Interviewer: How does an antibody grip a surface crowded with negative charge?

Designer: That is the problem at this site on a biotin attachment protein from Actinomycetes. Its glutamates and aspartates need polar partners when buried, while the hydrophobic residues among them need cover. All structures and outcomes here are computed, not measured, and real binding may differ.

Interviewer: The target sequence is: MSEIVVPKWGLTVEEVTILEWYKKPGDPVAADEPVCLVETDKVTQEIVSQVDGTVLELLAEDGDEVPIGQPIAKLGP

The starting antibody Fv, numbered sequentially along each chain, is: VH: EVQLVQSGAEVKKPGASVKVSCKASGYTSTYATIHWVRQAPGQGLEWIGGIARVIGIAKYRRKFQGRVTMTADTSTSTVYMELSSLRSEDTAVYYCTRLPTEIDDEGNDYWGQGTLVTVSS VL: DVQVTQSPSSLSASVGDRVTITCRSSQSIESGRRINTLSWYLHKPGKAPQLLIYGISNRASGVPDRFSGSGSGTDFTLTISSLQPEDFATYYCLQRLKTLATFGQGTKVEIK

Predicted complex (target, then binder):
């Protein structure tokens, strides 16, 4: 089981807002594939998966304000 | 199906605290933020705050800031709302709910059954 | 905090009437980069609130076709095309901005 976490994009960014999930539980995901759109300091960015897998669970919903480093999805094989 | 089951009615004196629980059952995925809403007798619905249960971070309506604390216990799928320094105007039915999001695109509505909190001397 | 104002505060209507309730938000609601949306709820005494409309115009599961939502910017409308006996209740709009939520003060719909 792997997790997708909010990456650190800069020195001063402390959290992101999840704008939209591209994936739901049961969906396949490839390494480097975008899984959601987030907002940081009025700039949008995409979070990608580091590995291939299947989404087991989303740990945050759209609209959530999520700290850098926080897990936001669980993946399985 | 997701069901939200709240703790039972409470009677409190002014100045006390109350802690209401809300347990999600029938469904193990609990990524959604749980919100708390109250209605005092003869009054409208009032949003109190919400807690992103996995993250453990809560946001509150400004007027409750400093008097309300929301916590989550992910091992029991339960969230708690504690309201301190109770006053008579805090007498209300308190609800936990999952407000609609784009992830939950089925248009489902999930509310707890409500918990009556009575504050009287 | 976002402020949300409903109009009217109450109204009397007969079964079969068309009912229109409006909601104005202090913050513009636009699709796009944030969760910033508006929903409508029905509430009867002794019962939990019931979602009617989410995302401005989408009917919630099981909600009859007579309920519709519309609007943009700061002005939003709930319409009941032909009022039924079970529709006598208090109606609330709810604006979301990320985690934050703000209810309007409510509109009581009473039988004439």
């Amino acid at each position: 089981m792997s997790e997708i976490v909010v990456p650190k994009w800069g020195l001063t960014v402390e959290e992101v807002t999840i704008l939209e999930w591209y994936k739901k539980p049961g969906d396949p995901v490839a390494a480097d594939e975008p899984v959601c759109l987030v907002e940081t300091d009025k700039v949008t960015q995409e979070i990608v998966s580091q590995v291939d897998g299947t989404v087991l669970e989303l740990l945050a919903e759209d609209g959530d304000e999520v700290p850098i480093g926080q897990p936001i999805a669980k993946l399985g094989p | 199906e997701v069901q939200l089951v709240q703790s039972g009615a409470e009677v409190k004196k002014p100045g006390a605290s109350v802690k209401v629980s809300c347990k999600a059952s029938g469904y193990t995925s609990t990524y959604a933020t749980i919100h708390w809403v109250r209605q005092a007798p003869g009054q409208g619905l009032e949003w109190i705050g919400g807690i992103a249960r996995v993250i453990g971070i809560a946001k509150y309506r400004r007027k409750f800031q400093g008097r309300v604390t929301m916590t989550a216990d992910t091992s029991t799928s339960t969230v708690y709302m504690e309201l301190s320094s109770l006053r008579s105007e805090d007498t209300a039915v308190y609800y936990c709910t999952r407000l609609p999001t784009e992830i939950d695109d089925e248009g489902n509505d999930y509310w707890g059954q409500g918990t009556l909190v009575t504050v009287s001397s | 905090d976002v402020q949300v104002t409903q109009s009217p505060s109450s109204l009397s209507a007969s079964v079969g009437d068309r009912v229109t309730i409006t909601c104005r938000s202090s913050q513009s609601i636009e699709s796009g980069r944030r969760i910033n949306t508006l929903s409508w709820y029905l509430h009867k005494p002794g019962k939990a609130p019931q979602l009617l409309i989410y995302g401005i115009s989408n009917r919630a599961s099981g909600v009859p076709d007579r309920f519709s939502g519309s609007g943009s910017g700061t002005d939003f409308t709930l319409t009941i095309s032909s009022l039924q006996p079970e529709d006598f209740a208090t109606y609330y709009c709810l604006q979301r901005l990320k985690t934050l939520a703000t209810f309007g003060q409510g509109t009581k719909v009473e039988i004439k």

What does heavy-chain p.Thr101Glu do?

Designer: This CDR-H3 threonine rests against target Glu61 and hydrogen-bonds to target Asp62. The variant is predicted to bind more weakly. It has no reliable pose, but a longer, acidic side chain probably fits poorly beside two carboxylates.

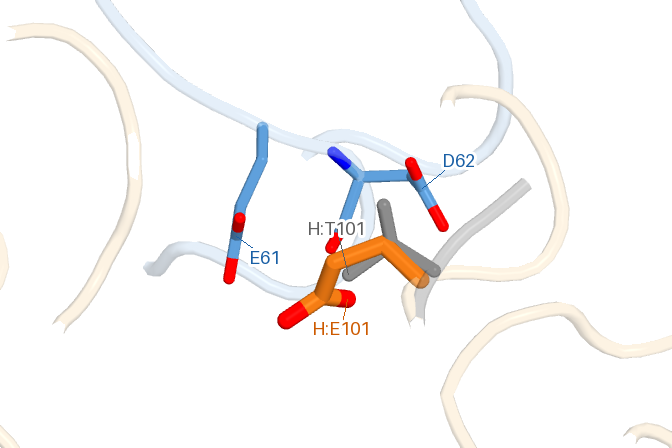
Heavy-chain p.Thr101Glu is overlaid on the earlier pose beside target Glu61 and Asp62, with the old side chain gray, the new one orange and target residues blue. These views use one predicted model apiece and draw its polar contacts as dashes; the text goes by what most predictions agree on, which may be fewer bonds.

Interviewer: And light-chain p.Arg33Lys?

Designer: The CDR-L1 arginine only grazes target Leu19 and Glu39. Predicted affinity is about the same. Lysine finds no lasting contact, suggesting that one marginal residue replaces another.

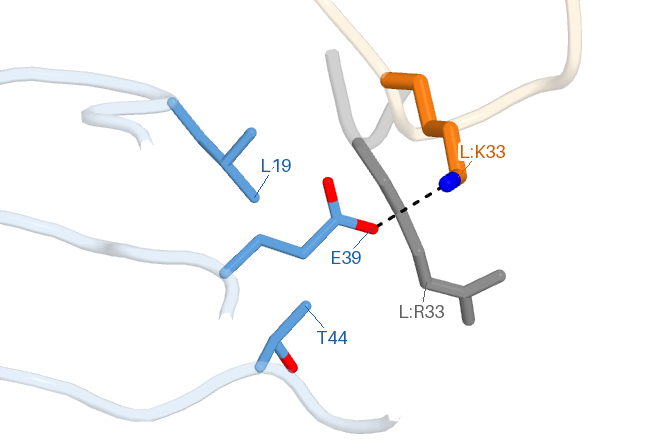
Light-chain p.Arg33Lys is shown with target Leu19, Glu39 and Thr44.

Interviewer: What about heavy-chain p.Thr30Pro?

Designer: This CDR-H1 threonine just brushes target Glu57. The mutation is expected to reduce affinity. No dependable pose emerges to explain why, though proline may restrict the loop's backbone.

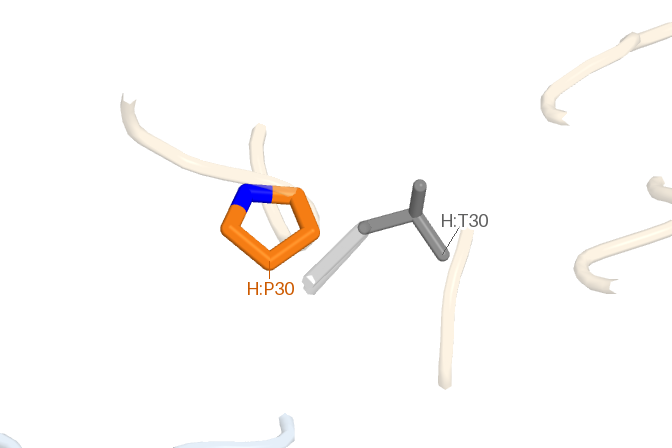
Heavy-chain p.Thr30Pro is shown, with no target residue close enough to draw.

Interviewer: How does heavy-chain p.Ala52Asn fare?

Designer: The CDR-H2 alanine scarcely reaches target Asp64. The variant is predicted to bind more tightly and becomes the current lead. Asparagine hydrogen-bonds to that aspartate and to the backbone of target Leu59. These bonds apparently outweigh losses nearby, including the bond from heavy-chain Thr33 to target Asp64.

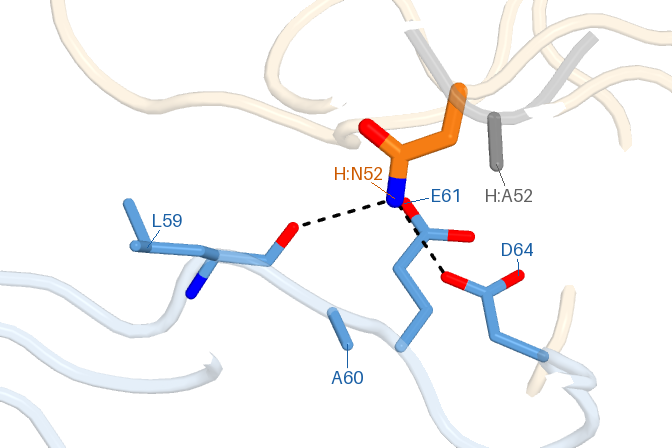
Heavy-chain p.Ala52Asn is shown with target Leu59, Ala60, Glu61 and Asp64.

Interviewer: And heavy-chain p.Asn52Tyr, at the same position?

Designer: Asparagine links target Leu59 and Asp64. Replacing it brings a large predicted loss. The pose is uncertain, but the ring is probably too bulky and cannot reproduce the amide's bonds.

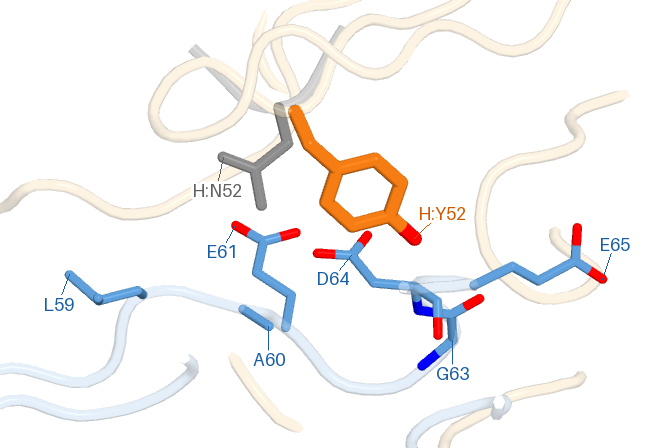
Heavy-chain p.Asn52Tyr is overlaid on the earlier pose near target Leu59, Glu61 and Asp64.

Interviewer: What happens with heavy-chain p.Tyr31Arg?

Designer: In the current lead, this CDR-H1 tyrosine only skims target Glu61. Predicted affinity is lower. Arginine also skims that glutamate, forming no salt bridge, and the contacts do not explain the loss.

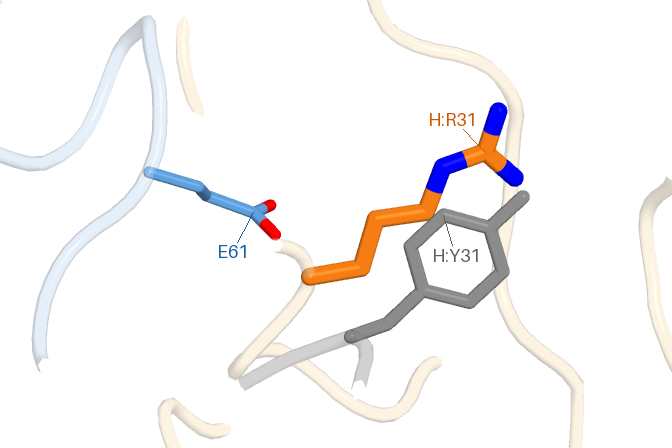
Heavy-chain p.Tyr31Arg is shown with target Glu61.

Interviewer: And heavy-chain p.Glu102Ser?

Designer: This CDR-H3 glutamate sits near target Asp62, which shares its charge. The mutation is expected to enhance affinity and is carried forward. On the target, serine contacts Glu20, hydrogen-bonds to the Trp21 backbone, and bonds to Asp62 through both its own backbone and its hydroxyl. Heavy-chain His35 also gains a bond to target Glu61. Trading repulsion for hydrogen bonds is the likely benefit.

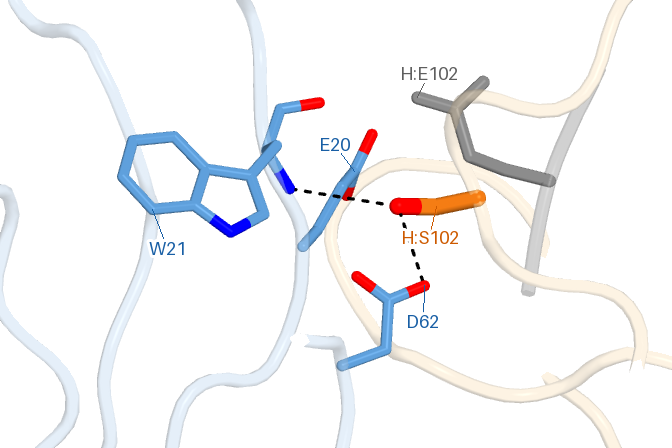
Heavy-chain p.Glu102Ser is shown with target Glu20, Trp21 and Asp62, the earlier binder overlaid on the new pose.

Interviewer: What about light-chain p.Thr37Leu?

Designer: This CDR-L1 threonine has no consistent target contact. The variant is predicted to bind better, so leucine joins the current lead. It lies against target Asp62, while light-chain Ile35 gains contact with target Glu20. The longer side chain plausibly fills a gap.

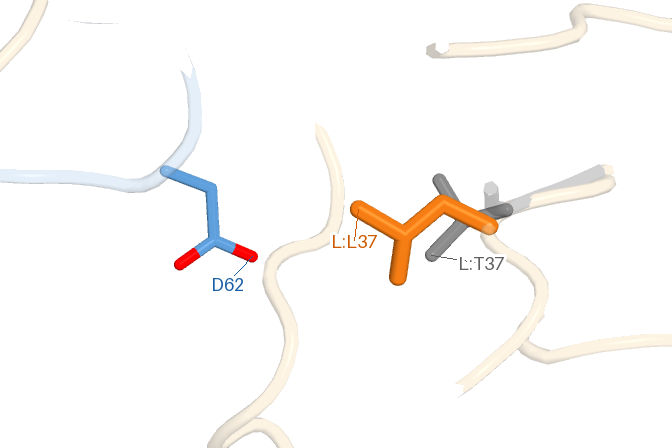
Light-chain p.Thr37Leu is shown with target Asp62.

Interviewer: How does the trial of heavy-chain p.Thr101Ile go?

Designer: The threonine now simply leans on target Glu61. Predicted affinity is essentially unchanged, so threonine stays. Isoleucine makes the same contact, suggesting that a compact, branched shape matters more here than the hydroxyl.

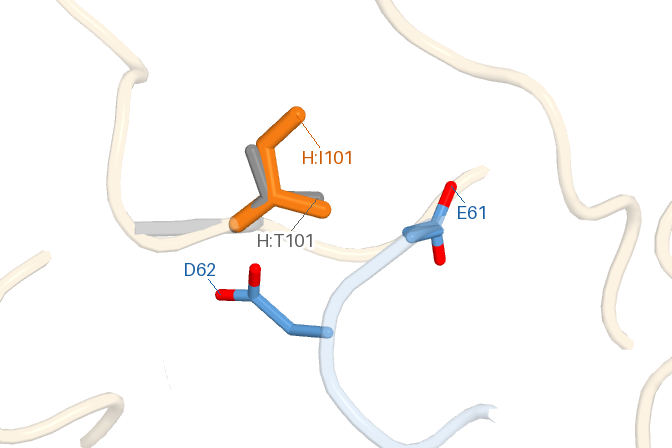
Heavy-chain p.Thr101Ile is shown with target Glu61 and Asp62.

Interviewer: And light-chain p.Lys98Trp?

Designer: This CDR-L3 lysine lies along target Glu39 and forms a salt bridge with it. The variant is predicted to bind far more weakly. Tryptophan touches target Leu19 instead, and the salt bridge from heavy-chain Lys59 to target Asp64 also goes. Hydrophobic contact seems a poor substitute for the charge pair.

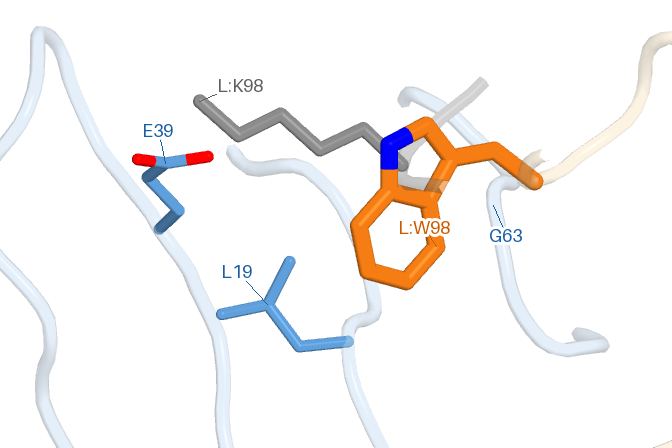
Light-chain p.Lys98Trp is shown with target Leu19, Glu39 and Gly63.

Interviewer: What does heavy-chain p.Ser102Ile do?

Designer: Serine engages target Glu20, Trp21 and Asp62. Predicted affinity is much lower. Isoleucine presses against the aspartate and keeps the backbone bond to it, but loses serine's other hydrogen bonds. The position appears to need a small hydrogen-bond donor.

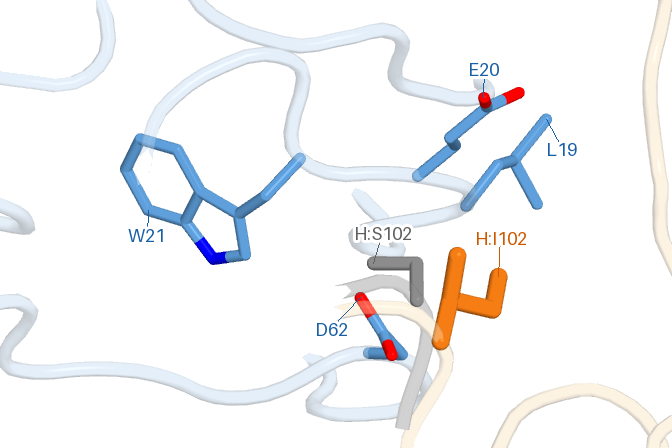
Heavy-chain p.Ser102Ile is shown with target Leu19, Glu20, Trp21 and Asp62.

Interviewer: And heavy-chain p.Thr101Arg?

Designer: Threonine still sits against target Glu61. The mutation is expected to reduce affinity sharply. Arginine touches that glutamate without a salt bridge, the binder shifts, and heavy-chain His35 loses its bond to it. Since glutamate also brings a predicted loss here and isoleucine does not, length is probably the trouble, whatever the charge.

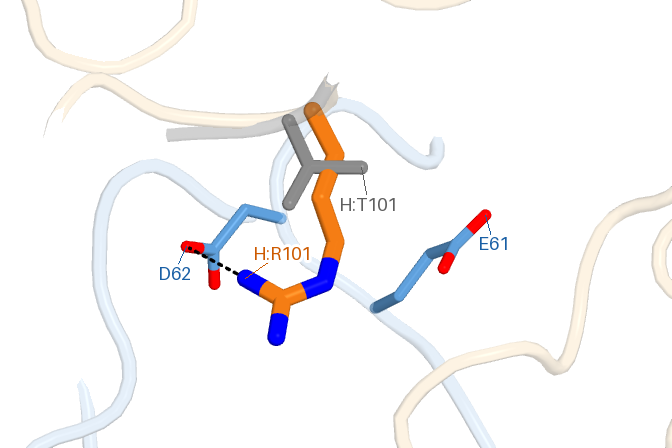
Heavy-chain p.Thr101Arg is shown with target Glu61 and Asp62, the earlier binder overlaid on the new pose.

Interviewer: What about heavy-chain p.Thr33His?

Designer: This CDR-H1 threonine nestles against target Glu61 and bonds to it through its own backbone. The variant is predicted to bind far worse. Histidine touches target Glu61 and bonds to target Asp64, but the pose moves, and both the backbone bond and heavy-chain His35's bond to the glutamate disappear. The ring likely crowds this spot.

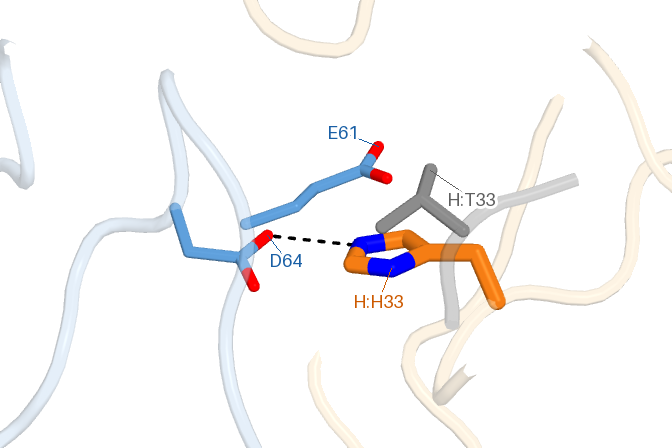
Heavy-chain p.Thr33His is shown with target Glu61 and Asp64.

Interviewer: How does light-chain p.Arg33Asn fare?

Designer: In the current lead, the arginine contacts target Tyr22 and forms a salt bridge with target Glu46. Predicted affinity is about level, and arginine stays. Asparagine holds no stable contact, so that bridge may contribute little.

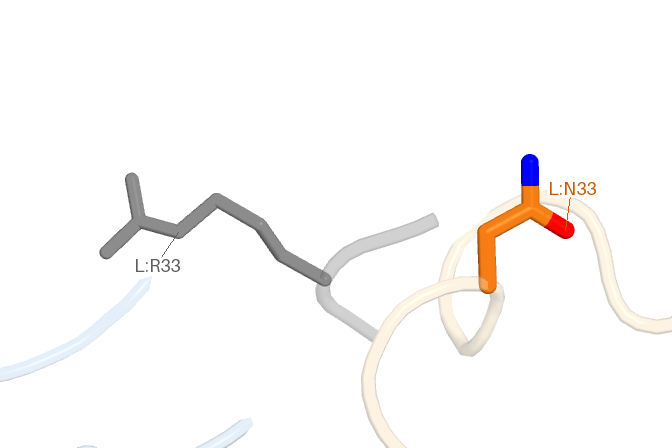
Light-chain p.Arg33Asn is shown with the earlier binder overlaid on the new pose and no target residue close enough to draw.

Interviewer: And light-chain p.Arg34Asn?

Designer: This neighboring CDR-L1 arginine rests on target Leu37. The variant is predicted to bind about as well, and the current lead stands. Asparagine only brushes target Glu20, suggesting that the original contact is dispensable.

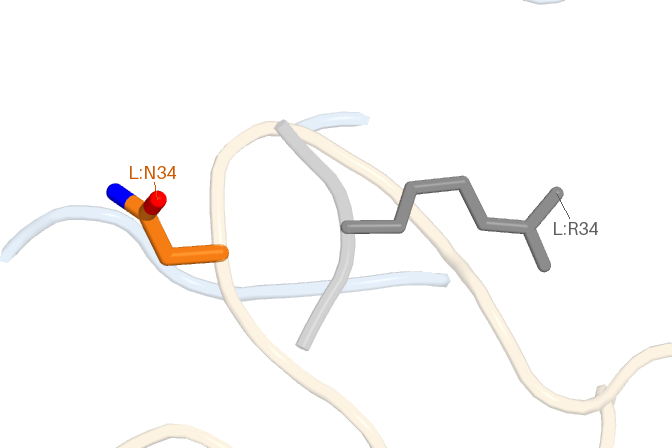
Light-chain p.Arg34Asn is shown with the earlier binder overlaid on the new pose and no target residue near enough to draw.

Interviewer: Which design is best overall?

Designer: The one carrying heavy-chain p.Ala52Asn and p.Glu102Ser with light-chain p.Thr37Leu. It is predicted to bind far more tightly than the start, with a confidently modelled interface. Its sequence is: VH: EVQLVQSGAEVKKPGASVKVSCKASGYTSTYATIHWVRQAPGQGLEWIGGINRVIGIAKYRRKFQGRVTMTADTSTSTVYMELSSLRSEDTAVYYCTRLPTSIDDEGNDYWGQGTLVTVSS VL: DVQVTQSPSSLSASVGDRVTITCRSSQSIESGRRINLLSWYLHKPGKAPQLLIYGISNRASGVPDRFSGSGSGTDFTLTISSLQPEDFATYYCLQRLKTLATFGQGTKVEIK

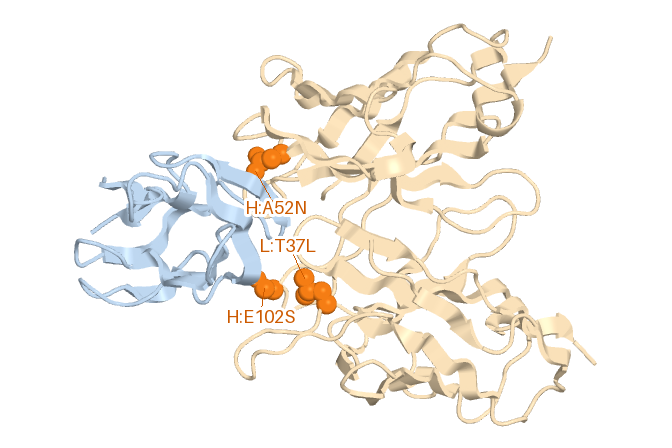
The whole final complex is shown with the target pale blue, the binder pale orange and side chains that differ from the start as orange spheres.

Interviewer: So what does this target want from a binder?

Designer: The predictions favor a close polar fit around the target stretch from Leu59 to Asp64. That means small, neutral hydrogen-bond donors at heavy-chain 52 and 102, and compact residues at heavy-chain 33 and 101, where they flank target Glu61 alongside heavy-chain His35. They also favor leucine at light-chain 37 against target Asp62, and lysine at light-chain 98 paired with target Glu39. Light-chain 33 and 34 look tolerant.

They disfavor acidic side chains near target Glu61 and Asp62, bulky replacements at the central positions, and proline at heavy-chain 30. Nor is positive charge enough on this acidic surface: arginine at heavy-chain 31 or 101 finds no salt bridge and lowers predicted affinity.